Scientist: The target is small ribosomal subunit protein mS25, and the binder is an antibody Fv. How does the starting design sit on it?

Target sequence: MPMKGRFPVRRTLQYLGQGGVVFKDAVKVMTVNYNTHGERGEGARKFVFFNVPQIQYRNPWVQIMLFKNMTPSPFLRFYLGA

Starting design: VH: QVQLVQSGAEVKKPGSSVKVSCKASGGSFSYSAYSWVRQAPGQGLEWMGWIIPKFDMVNYAQKFQGRVIITADESSNTAYMELNSLKSEDTAVYYCAKNPQEDSGKLISLDHFALDIWGQGTMVTVSS VL: DIVLTQTPLSLPVSLGDQASISCRSSQSLPDYNGIPDPHWYLQKPGQSPKLLIYKVSNRASGVPDRFSGSGSGTDFTLKISRVEAEDLGVYFCSQSFITFVVTFGAGTKLELK

Computed backbone of the complex, before any changes:
Amino acid sequence: MPMKGRFPVRRTLQYLGQGGVVFKDAVKVMTVNYNTHGERGEGARKFVFFNVPQIQYRNPWVQIMLFKNMTPSPFLRFYLGA
Amino acid sequence: QVQLVQSGAEVKKPGSSVKVSCKASGGSFSYSAYSWVRQAPGQGLEWMGWIIPKFDMVNYAQKFQGRVIITADESSNTAYMELNSLKSEDTAVYYCAKNPQEDSGKLISLDHFALDIWGQGTMVTVSS
Amino acid sequence: DIVLTQTPLSLPVSLGDQASISCRSSQSLPDYNGIPDPHWYLQKPGQSPKLLIYKVSNRASGVPDRFSGSGSGTDFTLKISRVEAEDLGVYFCSQSFITFVVTFGAGTKLELK
């Protein structure tokens, strides 16, 4: 289930603009593997809920891919272009 | 929209190997998950493994660990499944299948392993 | 691995009957803002499997509303309110949650009496 509809309408340009992460132009893809269940991995769940929307807002040229419940452990990867 | 077209039927001898191809058209190849599933005659479905081509993320069913190699070629939009040390019990139809993907253009999320798009299947017969 | 047990293995029906197919998981499937499994497929004779229902109760695109899925914990059900000839074939449930390994039930053949 995507996170659509879990962001309040009032979680707004002000909130989105507060993100501190700005990638260099060479970063093309960020992938996030995380699990919606289990005690371990809560940090990754919070990252997806709170930080990914801000990263997407500040880095619109970056394709973001979320992989939910597909691997035992959460992780991030970054892919660069020429 | 998305179609998966597999290579043709093969007849193999015990002890040999087979490599089945699955060419994807329409939609994103590199970021989707592709599974291989087999079905012996008159039997149920048996998952073998999946790959996400861009990230070289592979997961194999334990039954096939050590005998199966799943790969992909982004330049040809083709996934491959190679099964080694074939036995008569490996006679089956081999399917490739992919997960559904929302094409938002900014955020892509996969949250289940349902197999939405299936290839036509490739019959592999192992006989002496 | 999680084992999925389908019952019945064969379900003879007349057209227009209601049909109910069970899929029981060997472990409880947790619910974190929705249950991630199981999914249901129909394989008609001579065809590839086709997705019908994903995440317990969501119909795939183009699937008629006579198909419904339900369940929680270990017990899941696919129902067909009025069986039509195009519904005949073998139904499979599947899951991948917890183990990250896909498993299928053995299948239920829906066939004419």
């Amino acid at each position: 289930m995507p996170m659509k509809g879990r962001f309040p309408v009032r979680r707004t340009l002000q909130y989105l603009g507060q993100g501190g992460v700005v990638f260099k132009d060479a970063v093309k893809v960020m992938t996030v593997n995380y699990n919606t269940h289990g005690e371990r991995g809560e940090g990754a769940r919070k990252f997806v809920f709170f930080n990914v929307p801000q990263i997407q807002y500040r880095n619109p040229w970056v394709q973001i891919m979320l992989f939910k419940n597909m691997t035992p452990s959460p992780f991030l990867r970054f892919y660069l272009g020429a | 929209q998305v179609q998966l077209v597999q290579s043709g039927a093969e007849v193999k001898k015990p002890g040999s190997s087979v490599k089945v191809s699955c060419k994807a058209s329409g939609g994103s190849f590199s970021y989707s998950a592709y599974s291989w599933v087999r079905q012996a005659p008159g039997q149920g479905l048996e998952w073998m493994g999946w790959i996400i081509p861009k990230f070289d993320m592979v997961n194999y069913a334990q039954k096939f660990q050590g005998r199966v190699i799943i790969t992909a070629d982004e330049s040809s939009n083709t996934a491959y499944m190679e099964l080694n040390s074939l036995k008569s019990e490996d006679t089956a139809v081999y399917y490739c299948a992919k997960n559904p993907q929302e094409d938002s253009g900014k955020l892509i999320s996969l949250d289940h392993f349902a197999l939405d798009i299936w290839g036509q299947g490739t019959m592999v017969t192992v006989s002496s | 691995d999680i084992v999925l047990t389908q019952t019945p293995l064969s379900l003879p029906v007349s057209l227009g009957d209601q049909a109910s197919i069970s899929c029981r998981s060997s472990q409880s499937l947790p619910d974190y803002n929705g249950i991630p499994d199981p999914h249901w497929y129909l394989q008609k004779p001579g065809q590839s499997p086709k997705l019908l229902i994903y995440k317990v109760s969501n119909r795939a695109s183009g699937v008629p509303d006579r198909f419904s899925g339900s369940g929680s914990g270990t017990d899941f059900t696919l129902k067909i309110s009025r069986v039509e000839a195009e519904d005949l074939g073998v139904y499979f449930c599947s899951q991948s949650f917890i183990t990250f390994v896909v498993t299928f039930g053995a299948g239920t053949k829906l066939e004419l009496k």

Colleague: Every structure and binding outcome here is a computational prediction, not a measured result. Numbering runs sequentially along each chain, and residues without a VH or VL label belong to the target.

CDR-H3 lies along the target strand from Q63 to K68, with VH K106, VH I108 and VH L110 hydrogen-bonding to its backbone. VH D111 forms a salt bridge with K68. VH Y31, VH I52 and VH F55 cover the patch around M65 and F67, while VL reaches the loops around H37 and N69 to P72.

Scientist: The first mutant is VH G105L + VH L107G + VL F100D. In CDR-H3, VH G105 grazes Q63 and VH L107 rests on I64 and L66. In CDR-L3, VL F100 lies against N69, M70, T71 and P72. What happens?

Colleague: The modelled interface deteriorates, and no reliable pose emerges. Removing two hydrophobic side chains while filling a flexible glycine position could cost both packing and loop shape, but the three effects can't be separated.

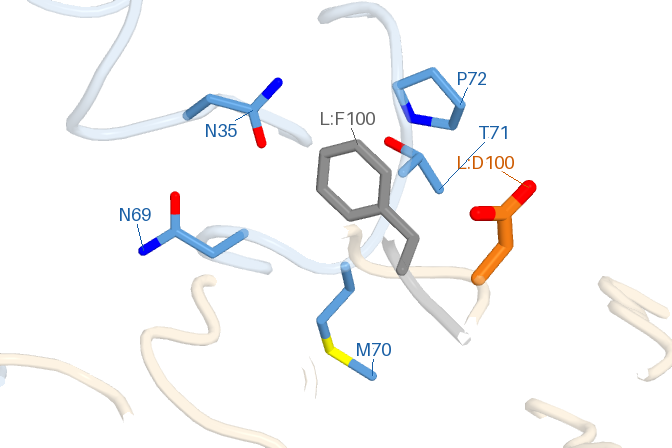
VL F100D is shown near target N69, M70, T71 and P72, with the old side chain gray, the new one orange and target residues blue. Here and below, any dashes link polar atoms that lie close in one sampled model; the discussion ignores those that don't recur across predictions.

Scientist: What about VH L107I alone, at the leucine that meets I64 and L66?

Colleague: It is predicted to diminish binding, and the model can't place the binder with confidence. Isoleucine is just as hydrophobic but branches next to the backbone, so this spot may depend on leucine's particular shape.

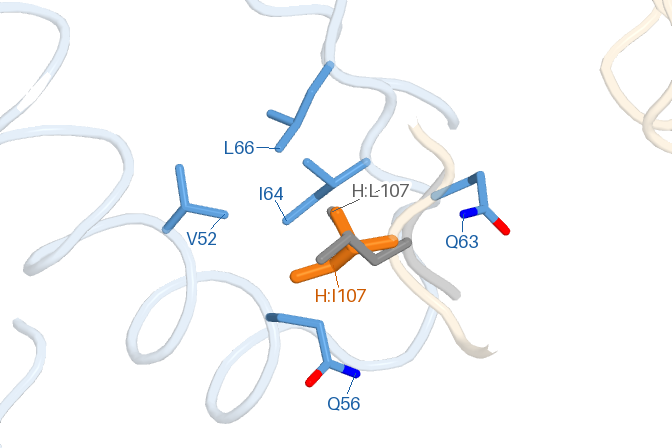
VH L107I is shown with target Q56, I64 and L66.

Scientist: Next is VH K106S + VH L110I + VL D31K. VH K106 hydrogen-bonds to Q63 and I64. VH L110 pairs with the backbone of L66 and K68 and leans on F67. VL D31, in CDR-L1, has no lasting contact.

Colleague: This mutant is inferior by the score and has no dependable pose. Backbone pairing can in principle survive a new side chain, so the old contacts don't reveal which replacement is responsible.

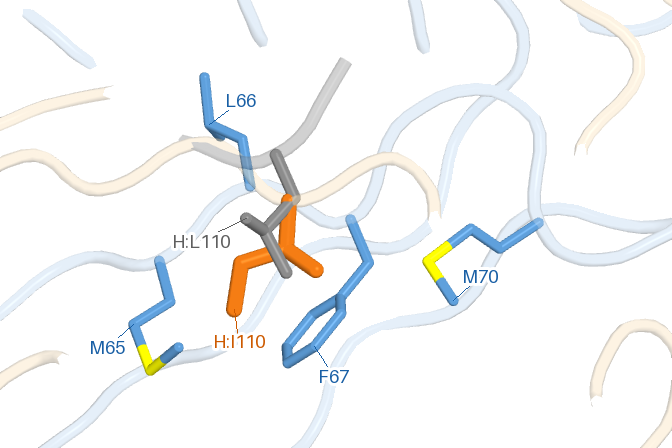
VH L110I is shown beside target M65, L66, F67 and M70.

Scientist: And VH K54R + VH F55N + VL D31K? Neither VH K54 nor VL D31 touches the target consistently, while VH F55, in CDR-H2, sits against T31, M65, F67 and Y79.

Colleague: The modelled interaction gets weaker, with no convincing pose. A small polar asparagine seems a poor substitute for a phenyl ring on that largely nonpolar patch, although the other replacements may contribute.

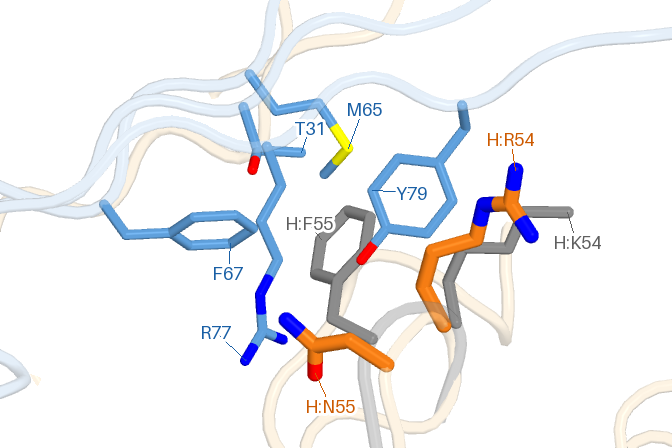
VH F55N and VH K54R are shown with target T31, M65, F67, R77 and Y79.

Scientist: How does VH G105K fare, given that the glycine only brushes Q63?

Colleague: The modelled interface deteriorates, and the placement becomes uncertain. Both mutants with a bulky residue here rank lower, so the loop may need glycine's backbone freedom, though only this one tests the position alone.

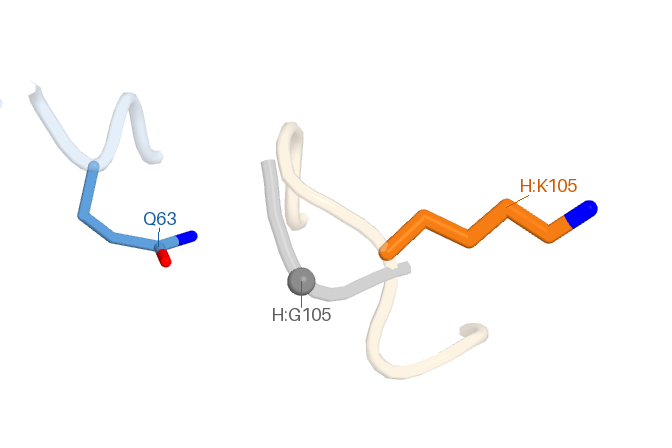
VH G105K is shown next to target Q63.

Scientist: Now VH H112P, further along CDR-H3. The histidine makes no steady contact.

Colleague: That is predicted to boost binding greatly, and it becomes the current lead. The proline settles against M70. In CDR-H2, VH I52 now reaches M70 too, and VH M57 meets F67. Proline offers a nonpolar ring and restricts the backbone, which may hold the loop in a shape that lets these residues close around the target.

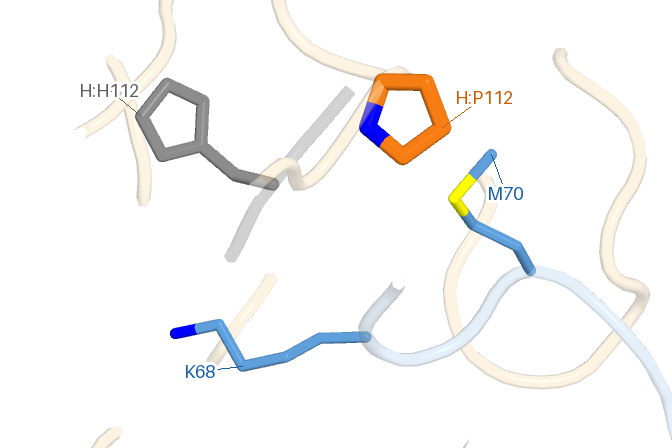
VH H112P is shown with target K68 and M70.

Scientist: On that background, what does VH F55Y do? The phenylalanine now contacts V29, T31, M65, F67 and Y79.

Colleague: The modelled interaction gets much weaker, and no trustworthy pose remains. The only addition is a hydroxyl, which may lack room or a hydrogen-bonding partner. That would fit the asparagine mutant, which also brings a polar group to this patch.

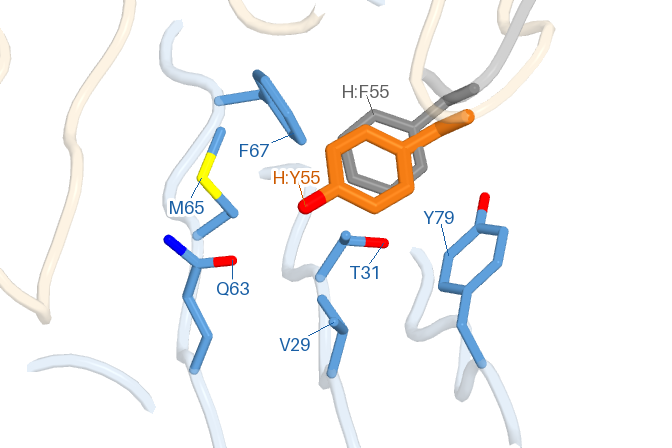
VH F55Y is shown among target V29, T31, Q63, M65, F67 and Y79.

Scientist: And VH F113Y? In the current lead, that CDR-H3 phenylalanine just skims N69.

Colleague: The score is essentially unchanged, so the current lead stays. The tyrosine finds no stable contact, though VH L110 picks up M65. A ring at this position seems to offer the target little.

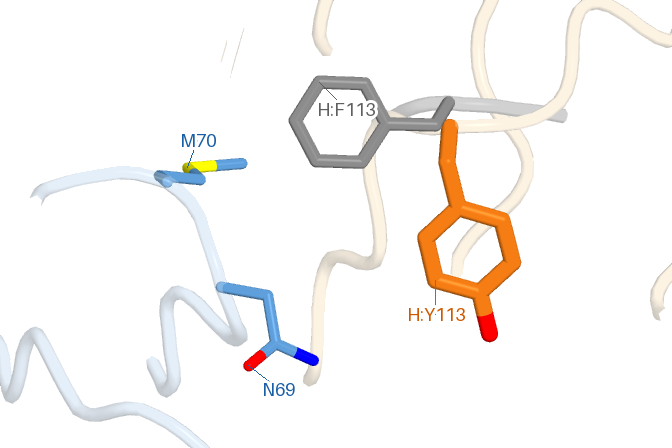
VH F113Y is shown near target N69 and M70.

Scientist: What about VH F113S, replacing the same ring at the edge of N69?

Colleague: The modelled interface improves, and this mutant becomes the current lead. Serine has no steady target contact either, but VH K106 gains one with W61. The benefit is probably indirect: shedding a bulky ring, which tyrosine retains, may let CDR-H3 settle differently.

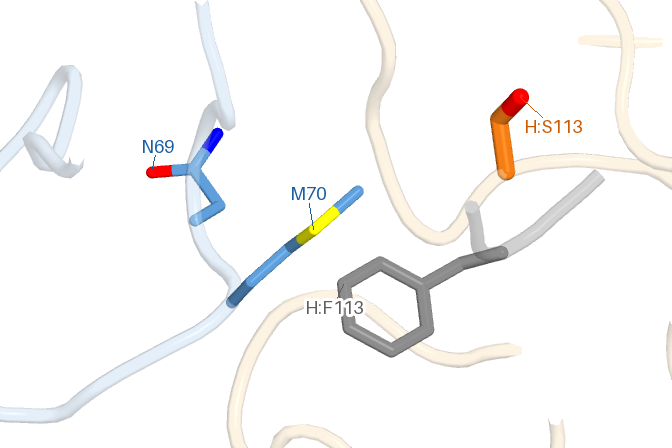
VH F113S is shown near target N69 and M70.

Scientist: Then comes VH Y31S + VH I108V + VL F97V. VH Y31, in CDR-H1, covers Q63 and M65. VH I108 touches M65 and bonds to the backbone of I64 and L66. VL F97, in CDR-L3, meets H37 and N69.

Colleague: It is far inferior by the score. VH S31 hardly reaches M65, VL V97 keeps only H37, and VH K106 loses W61. VH V108 preserves the isoleucine's contacts. All three side chains shrink, so thinner packing is a likely cause, with the share of each unknown.

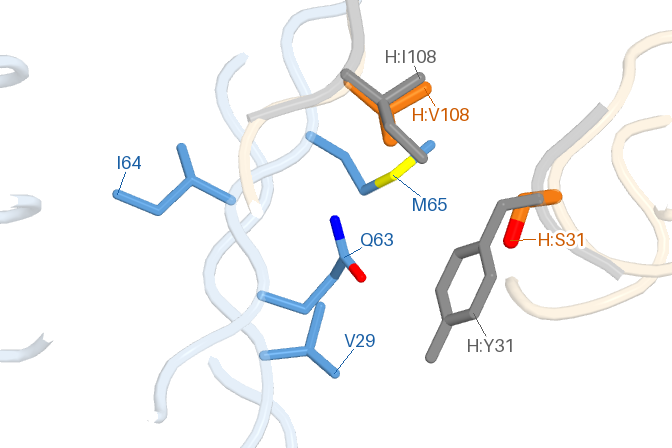
VH I108V and VH Y31S are shown with target V29, Q63, I64 and M65.

Scientist: What of VL Y32T, in CDR-L1, where the tyrosine rests against T36 and H37?

Colleague: Predicted binding stays about level, and the replacement isn't carried forward. Threonine makes only glancing contact with those two residues, which suggests that the ring's packing there adds little.

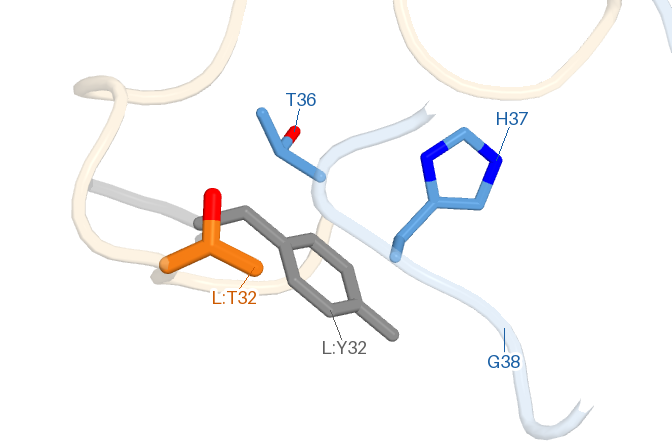
VL Y32T is shown beside target T36, H37 and G38.

Scientist: Take VH P112E. The proline sits on M70.

Colleague: This is predicted to diminish binding. Glutamate makes a backbone hydrogen bond with K68 and touches N69, but no longer holds M70. VH I52 loses M70 as well, and VH K106 loses W61 and V62. Like the original histidine, glutamate presumably can't shape the loop as proline does, and the new bond doesn't appear to compensate.

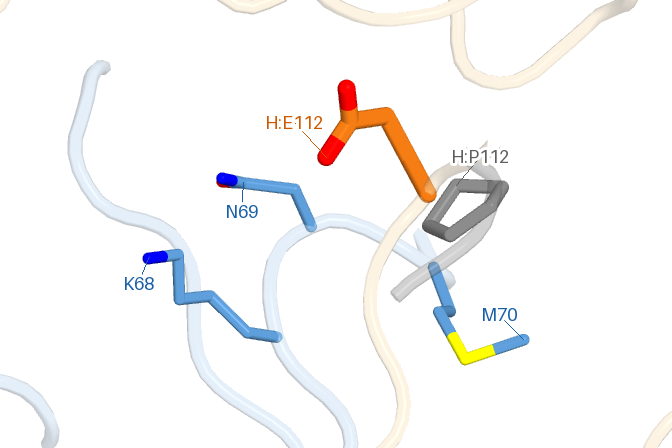
VH P112E is shown with target K68, N69 and M70.

Scientist: How about VH L110F? The leucine nestles among M65, F67 and M70, with its backbone bonded to L66 and K68.

Colleague: The modelled interface deteriorates sharply, leaving no reliable pose. A rigid ring may be too large for that space, and crowding there could pull the paired backbones apart.

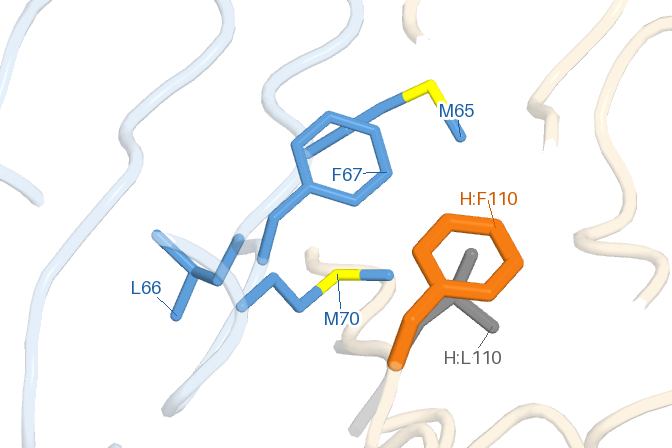
VH L110F is shown among target M65, L66, F67 and M70.

Scientist: Next is VH S109L + VH L110R + VH D111S. VH S109 touches L66, VH L110 has the contacts just described, and VH D111 lies against K68.

Colleague: The modelled interaction gets far weaker, and the binder has no confident placement. Arginine would bring a charge into a hydrophobic cluster, while serine removes the negative charge beside K68. Either could hurt, as could the extra bulk at VH position 109.

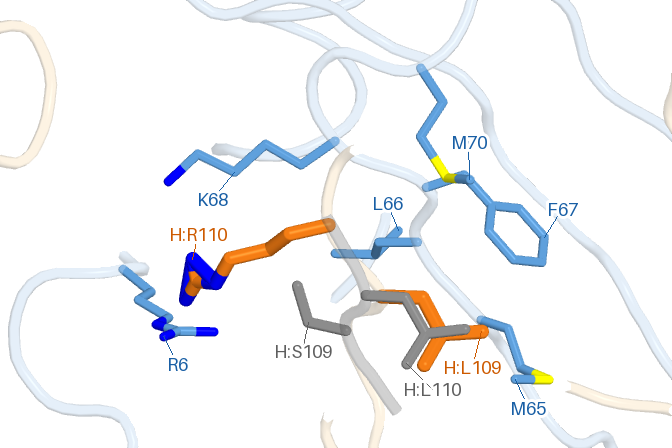
VH L110R and VH S109L are shown with target R6, M65, L66, F67, K68 and M70.

Scientist: And VH S109T + VH L110I + VL F100G? The serine touches L66, the leucine sits among M65, F67 and M70, and the phenylalanine spans N69 to P72.

Colleague: This mutant is superior by the score and becomes the current lead. VH T109 keeps L66, and VH I110 retains the leucine's packing and backbone bonds. VL G100 gives up the ring's contacts but forms a backbone hydrogen bond with N69. VL I98 gains H37 and VL T99 gains P72, while VL F97 loses H37. VL K55 also comes close to K68, a potentially repulsive pairing.

Threonine and isoleucine both favor extended backbones, and glycine may let CDR-L3 move closer, but no replacement can be credited alone. VH L110I also appears in an earlier, lower-ranked mutant, so its companions or background probably matter.

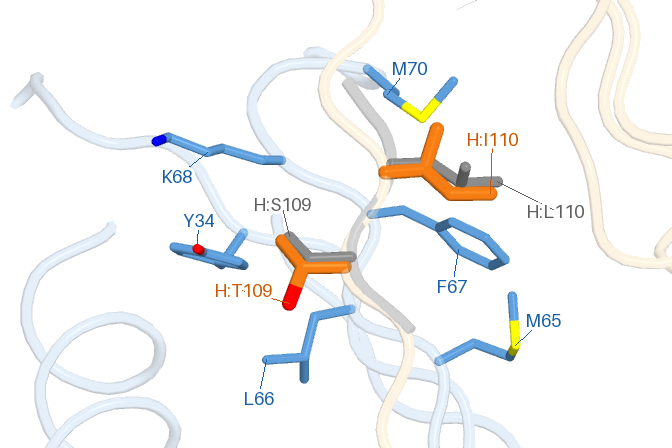
VH L110I and VH S109T are shown with target Y34, M65, L66, F67, K68 and M70.

Scientist: Which design is best overall?

Colleague: That one, carrying VH S109T + VH L110I + VH H112P + VH F113S + VL F100G. It is far superior to the start by the score, although confidence in its predicted interface is only moderate.

Final design: VH: QVQLVQSGAEVKKPGSSVKVSCKASGGSFSYSAYSWVRQAPGQGLEWMGWIIPKFDMVNYAQKFQGRVIITADESSNTAYMELNSLKSEDTAVYYCAKNPQEDSGKLITIDPSALDIWGQGTMVTVSS VL: DIVLTQTPLSLPVSLGDQASISCRSSQSLPDYNGIPDPHWYLQKPGQSPKLLIYKVSNRASGVPDRFSGSGSGTDFTLKISRVEAEDLGVYFCSQSFITGVVTFGAGTKLELK

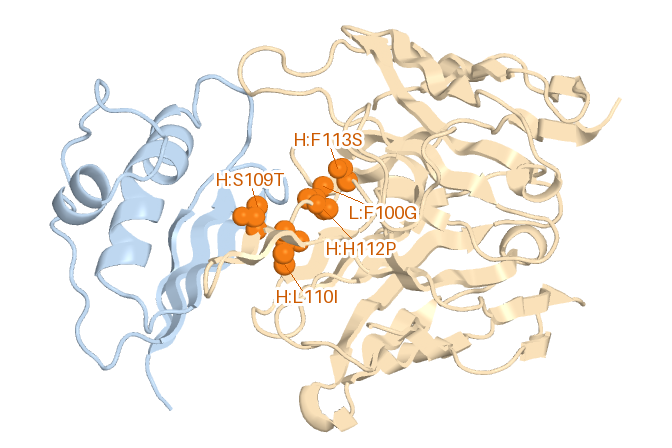
The whole final complex is shown with the target pale blue, the binder pale orange and the side chains that differ from the start as orange spheres.

Scientist: So what does this target want from a binder?

Colleague: The predictions favor a CDR-H3 that pairs with the backbone of I64, L66 and K68 through VH positions 106, 108 and 110, with nonpolar side chains around M65, F67 and M70. That means phenylalanine at VH 55, leucine at VH 107, and leucine or isoleucine at VH 110. They also favor residues that seem to shape the loop: glycine at VH 105, proline at VH 112 and a small serine at VH 113.

On evidence from combined replacements only, they support keeping VH Y31 on M65 and VH D111 by K68, and using glycine at VL 100 beside N69. VL 32 looks more tolerant. They argue against polar groups at VH 55, isoleucine at VH 107, long side chains at VH 105, and an aromatic ring or, less certainly, a charge at VH 110.